A minibinder for a DUF4424 domain-containing protein

A phenylalanine on a loop of the target lay against the last helix of a small binder, and that aromatic ring is our landmark. The target was a DUF4424 domain-containing protein from Bacteroidota, possibly one domain of it, and the minibinder was 63 residues long.

Target sequence: MKIFIGIFIGLMAITRIEAQPLTFYRESLNFEIDSSHFYVSGMYFLRNPNTKPGTTRILYPYVYETSQIETISVVNLLTMKKLDVLPVKKGHSFQLQVPGNDSVVLHIKYSHQHDGTRATYILTTTKFWHRPFDEADYTLRVKKGIVVEKLFLPPDTTWIDLDYIYYHWKRRNFMPESDFTIEFRPH

Starting binder: MTEDEFLEIASGASPDIAEILEDMFELAKKSGVGVWLLHVPNLPPKDEKALRKFFEAQERSRQ

That phenylalanine was the target's F128, and the binder's V40, E48, L51, R52 and F55 gathered around it. Next door, a short binder strand paired with the target's strand at R57 and L59, leading into a loop that carried L38 and H39. The binder's second helix lay across the target's L59, V88 and K89.

Every structure and outcome here was computed, and no affinity was measured. A script chose the mutations, and each design was built on and compared with the best so far, which we call the template.

1. Applied to the starting binder, I20Y/E22K/G34P was predicted to benefit binding. On the second helix, I20 had only grazed the target's L59. The longer tyrosine lay against L59 and K90 and hydrogen-bonded to the K90 backbone, a plausible source of the gain, though it was not tested alone. Position 22 made no lasting contact either way. In the loop, P34 kept the backbone bond to the target's R57 but lost the one to T56. This design became the template.

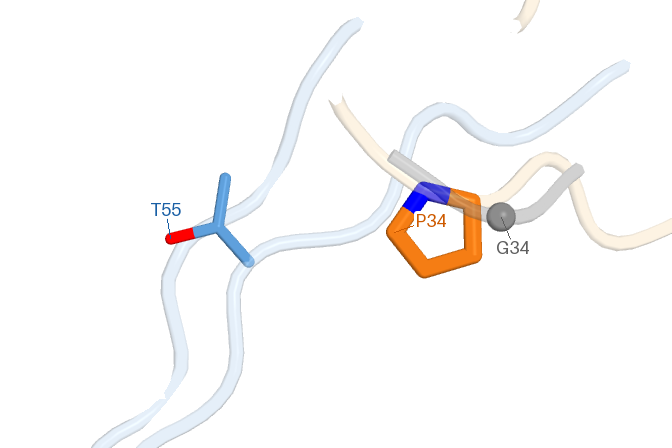
G34P near the target's T55, with the old side chain in gray, the new one in orange and the target's residues in blue. The close-ups each come from a single predicted structure, whose polar contacts are dashed; some don't hold up in repeat predictions, and the text doesn't count them.

2. The binder was changed by Y20N/L38V, and the prediction was a large loss of binding. Asparagine kept none of the tyrosine's contacts. At position 38, valine preserved the backbone bonds and still met the target's F24, I58 and Y60, but no longer reached Y44. Both side chains had shrunk, and either could have been responsible.

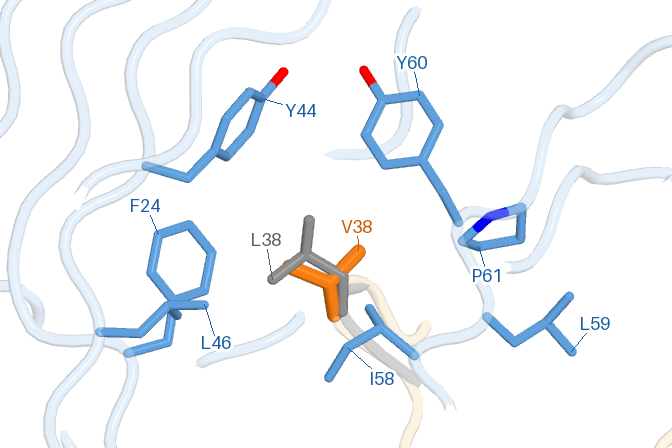
L38V among the target's F24, Y44, I58 and Y60.

3. Incorporating W36K/L37M into the binder's strand was expected to raise affinity. Lysine gave up tryptophan's contact with the target's P21, but kept the strand pairing and the contact with W129, and added hydrogen bonds to Q20 and the F128 backbone. Methionine extended from the target's L59 to P61, and its backbone bonded to W129. Long, flexible side chains may have fitted this edge better. Both mutations were carried forward.

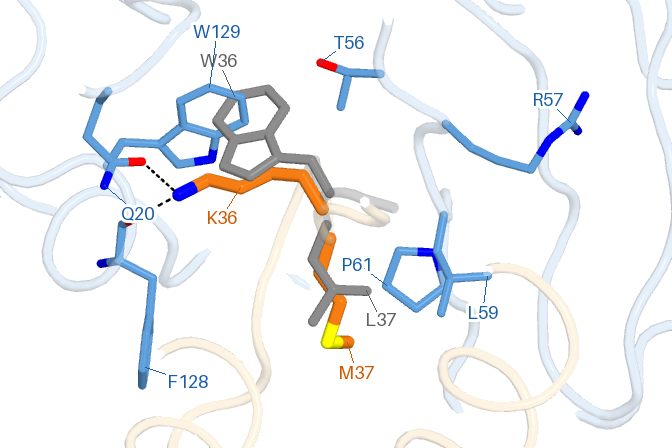
W36K/L37M beside the target's Q20, R57, L59, P61, F128 and W129.

4. L27F/S31N, both on the second helix, was predicted to be highly detrimental, and the binder could no longer be placed reliably. L27 had nestled among the target's R57, V88 and S93, while S31 only brushed R57 and Q95. A rigid ring may have been too bulky for the leucine's place, but without a dependable structure that remained a guess.

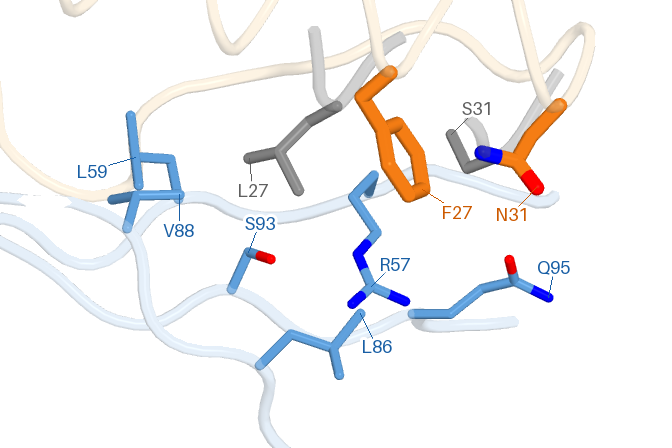
L27F/S31N with the target's R57, V88, S93 and Q95.

5. With L38A/V40A in the binder's loop, computed binding fell sharply. Both alanines kept their backbone bonds, and A40 still touched the target's F128. But A38 retained only Y60 from the target's hydrophobic cluster of F24, Y44, I58 and Y60. Backbone pairing apparently could not make up for the missing nonpolar bulk.

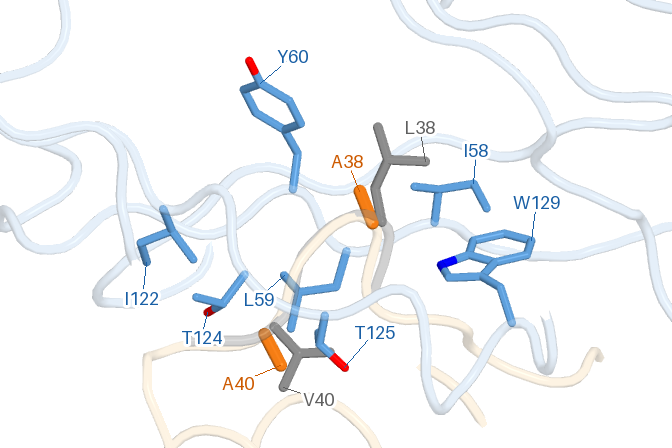
L38A/V40A near the target's I58, Y60, T124 and W129.

6. Incorporating Y20I/H39W was expected to reduce affinity greatly, and left no trustworthy model of the complex. In this template, Y20 rested on the target's P61 and bonded to the Y62 backbone. H39 was closely surrounded, with hydrogen bonds to the target's E27, Y121 and T125. Tryptophan may have overfilled that space, although the simultaneous loss of the tyrosine clouded the explanation.

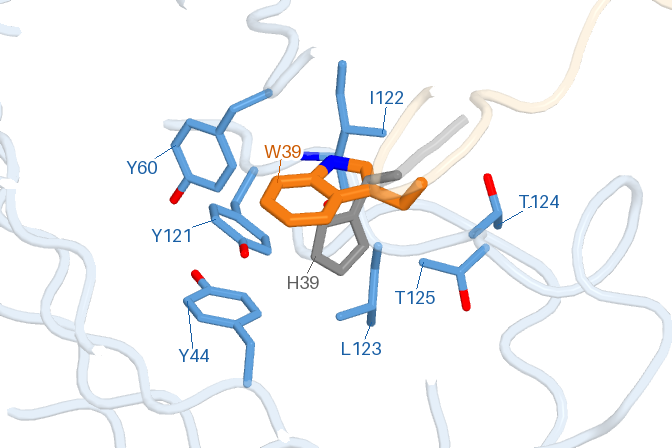
H39W among the target's Y44, Y60, Y121, I122 and T125.

7. Applied to the template, L38Q/E56K was predicted to be strongly detrimental. Glutamine still reached the target's Y44, I58 and Y60, but lost F24 and put a polar amide in nonpolar surroundings, which was probably costly. The neighboring binder residue H39 also lost its contacts with F24 and T125. On the third helix, E56 had only skimmed the target's R16, and lysine found no regular partner.

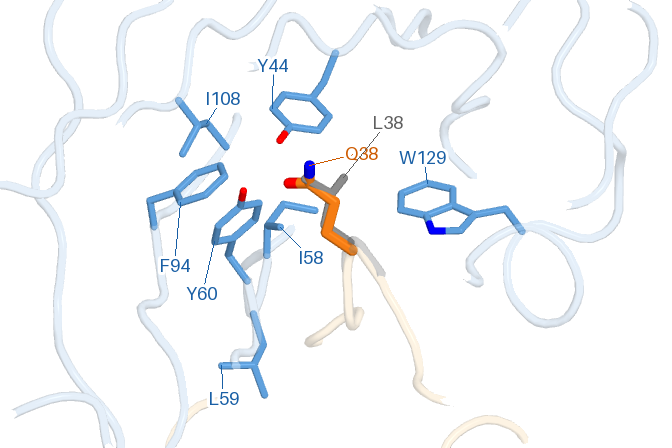
L38Q with the target's Y44, I58, Y60 and W129.

8. The binder was changed by H39G/F55Y, and modelled binding improved. Glycine surrendered all of histidine's hydrogen bonds and made only faint contact, yet its neighbors gained: the binder's L38 now met the target's W129, and V40 met T125. Perhaps the loop had settled differently. Y55 lay against the target's F128, as phenylalanine had, and neither mutation could be credited alone. This became the template.

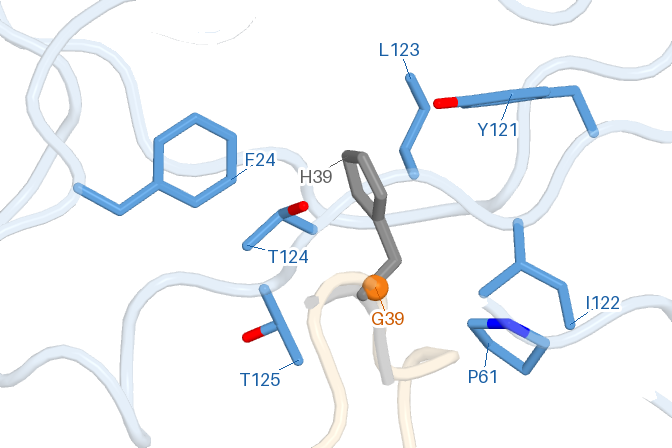
H39G beside the target's F24, P61, Y121, I122 and T125.

9. Incorporating L38Y/V40I was expected to lower affinity substantially. Tyrosine found a hydrogen bond to the target's E27 and touched P61, but lost leucine's side-chain contacts with I58 and W129. Isoleucine lost valine's contacts with the target's T125 and F128, along with its backbone pairing to L123 and T125. The larger side chains seemed to disturb the loop's fit.

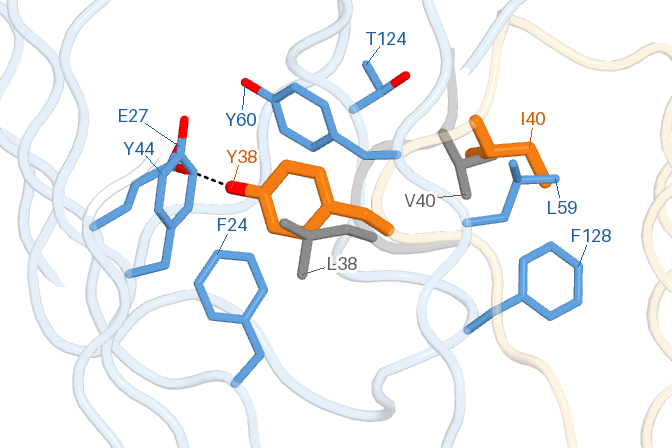
L38Y/V40I with the target's F24, E27, Y44, Y60, T124 and F128.

10. P41L/R52Y was predicted to harm binding severely. In the loop, leucine touched the target's I122 just as proline had, and on the third helix tyrosine made fuller contact with F128 than arginine had. The binder's M37 did lose the target's L59, but the contacts hardly explained so large a drop. Proline's stiffening of the loop may have mattered.

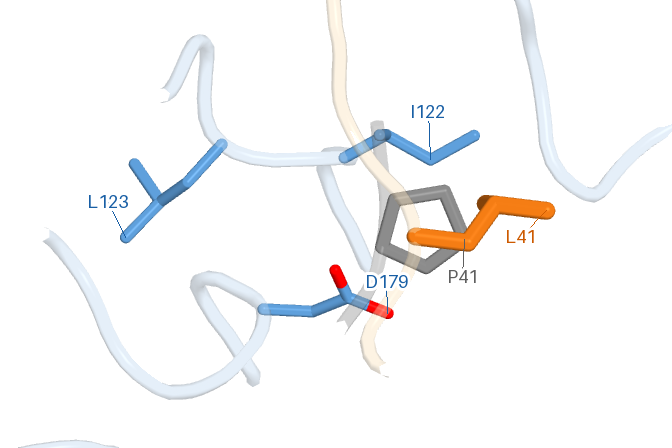
P41L near the target's I122, L123 and D179.

11. After V40Q/N42L, the prediction was for much weaker binding, and the binder shifted on the target. Q40 still touched the target's F128 and reached P61, but lost the backbone pairing with L123 and T125. Leucine could not reproduce the hydrogen bond from N42 to the target's E177 backbone. Exchanging polar and nonpolar character at these positions probably unseated the loop.

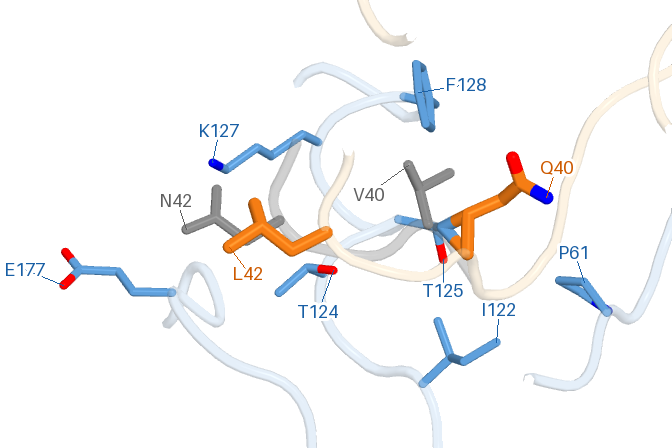
V40Q/N42L with the target's P61, T124, T125, F128 and E177.

12. Incorporating L27F/L38D was expected to cut affinity steeply, and no reliable binding arrangement emerged. Phenylalanine at position 27 had met the same fate in design 4. This time, aspartate also brought a negative charge to the position facing the target's hydrophobic cluster, where shedding water would be expensive. Either mutation might have been enough.

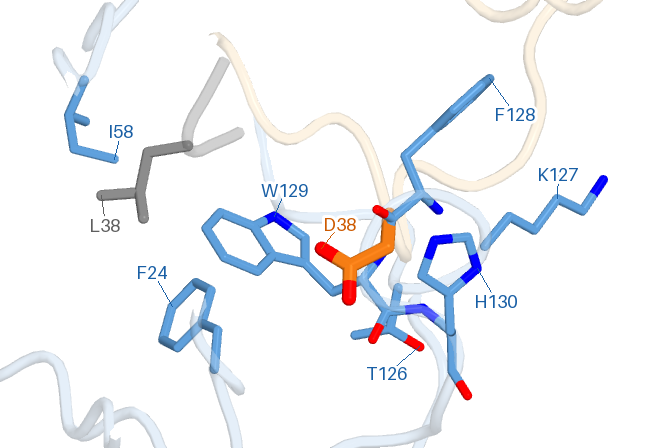
L38D laid onto the template's pose, near the target's F24, I58, F128 and W129.

13. Applied to the template, L27K/V35S was predicted to be very unfavorable. Lysine touched the target's R57 and L86 but lost leucine's contacts with L59, V88 and S93, and it brought a positive charge close to an arginine. On the strand, serine scarcely reached R57, which valine had lain against. The binder's E19 also lost its salt bridge to the target's K89, suggesting a loosened helix.

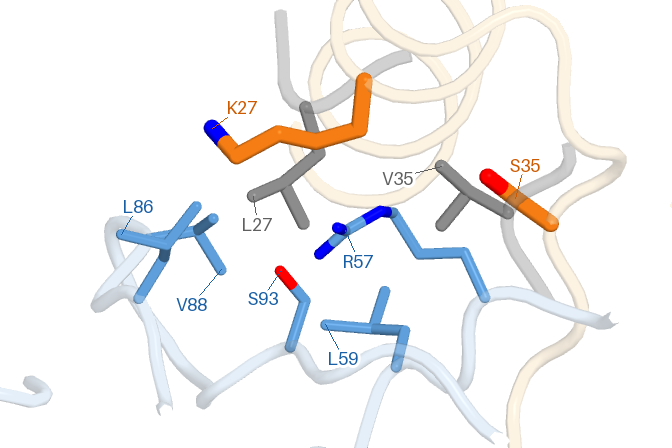
L27K/V35S beside the target's R57, L59, L86, V88 and S93.

14. The third helix was changed by L51A/Y55F, and computed binding was greatly impaired. Both new residues still touched the target's F128, so the local contacts explained little. Alanine presumably covered less of the ring or gave the binder's core less support, and the tyrosine hydroxyl may also have counted. Farther off, the binder's L38 lost its hold on the target's W129.

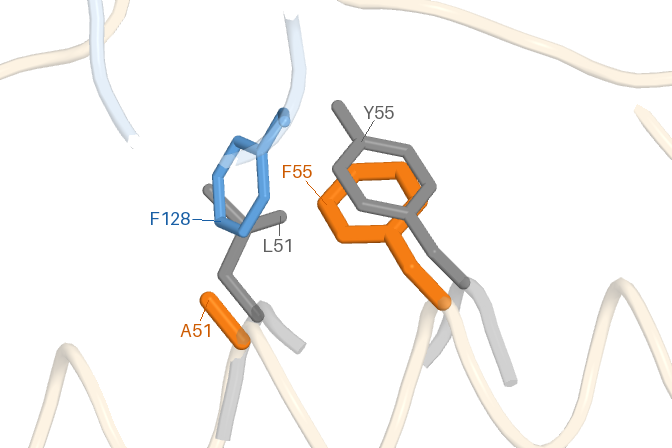
L51A/Y55F against the target's F128.

15. Incorporating V35I/Y55N was expected to reduce affinity considerably. Isoleucine kept valine's contact with the target's R57. Asparagine, however, made only glancing contact with F128, and the binder's E48 also came away from that ring. Losing an aromatic partner for F128 was the likelier cause, though it was not isolated.

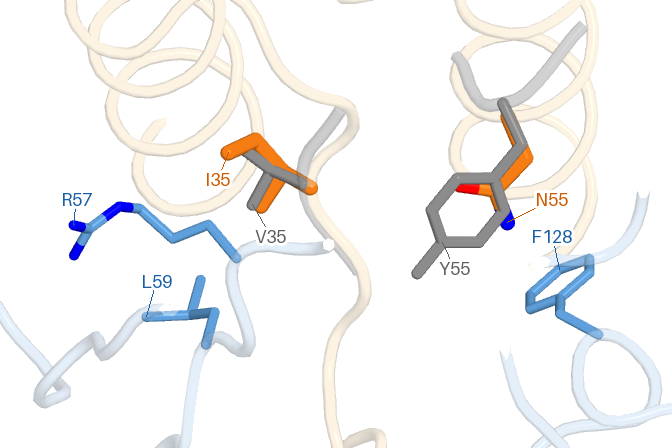
V35I/Y55N with the target's R57, L59 and F128.

16. P34D/P41V/R62M was predicted to be markedly detrimental. D34 kept the backbone bond to the target's R57, and position 62 stayed away from the interface. V41 traded the target's I122 for a broad patch spanning L123 to T125 and P176 to D179, while the binder's L38 lost its backbone bond to W129 and V40 lost side-chain contact with T125. Removing the prolines may have let the loops drift, despite the new contacts.

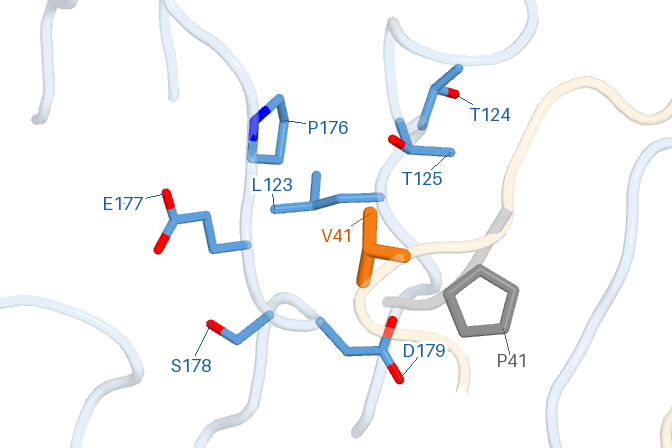
P41V beside the target's L123, T124, T125, E177 and D179.

17. The binder was changed by K30I/G39I, with essentially no net effect on predicted binding. Helix position 30 lost only a faint contact with the target's L86. I39 lay against the target's Y60, P61, Y121 and I122, but the binder's L38 lost side-chain contact with W129, and V40 with T125. Gains and losses may have cancelled, and the template was retained.

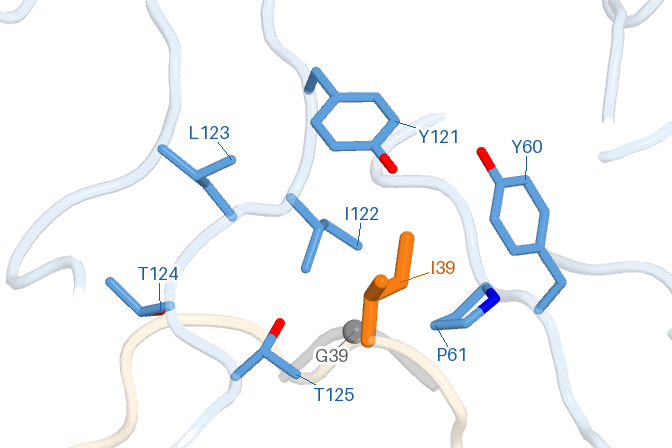
G39I among the target's Y60, P61, Y121 and I122.

The best overall was design 8, carrying I20Y/E22K/G34P/W36K/L37M/H39G/F55Y. Its interface was modelled with confidence, and it was predicted to bind far better than the starting binder.

Final binder: MTEDEFLEIASGASPDIAEYLKDMFELAKKSGVPVKMLGVPNLPPKDEKALRKFYEAQERSRQ

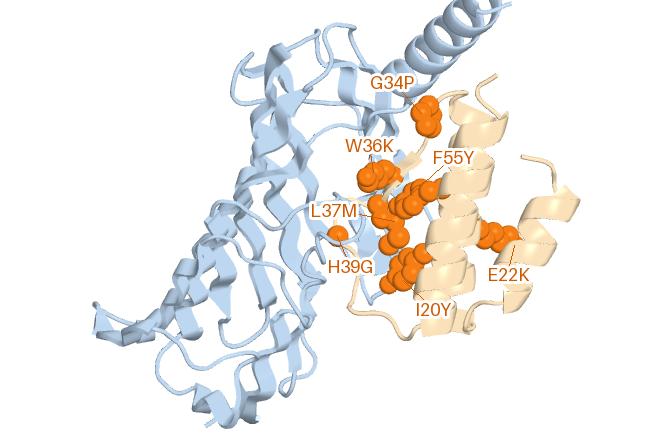
The whole final complex, with the target in pale blue, the binder in pale orange and the side chains that differ from the start as orange spheres.

So what did this target want? Mutations always came in groups, so preferences at single positions remained inferences. The predictions favored a binder strand paired with the target's R57 and L59, carrying K36 and M37 and followed by a leucine at 38 in the cluster of F24, Y44, I58 and Y60. Every design with a smaller, aromatic, polar or charged residue at 38 fared far worse.

In the binder's loop, the predictions favored a compact valine at 40, proline at 41 and an asparagine at 42 bonding to the target's E177 backbone. Position 39 accepted glycine or isoleucine and did not need histidine's hydrogen bonds, whereas tryptophan looked risky.

On the second helix, they favored a tyrosine at 20 able to reach the target's backbone, an acidic E19 facing the target's K89 and K90, and leucine at 27 rather than phenylalanine or lysine. On the third, they favored leucine at 51 and an aromatic residue at 55, tyrosine in the best design, around the target's F128. The changes to avoid were those that shrank these nonpolar anchors, made them polar, or won new contacts at the expense of the loop's backbone bonds.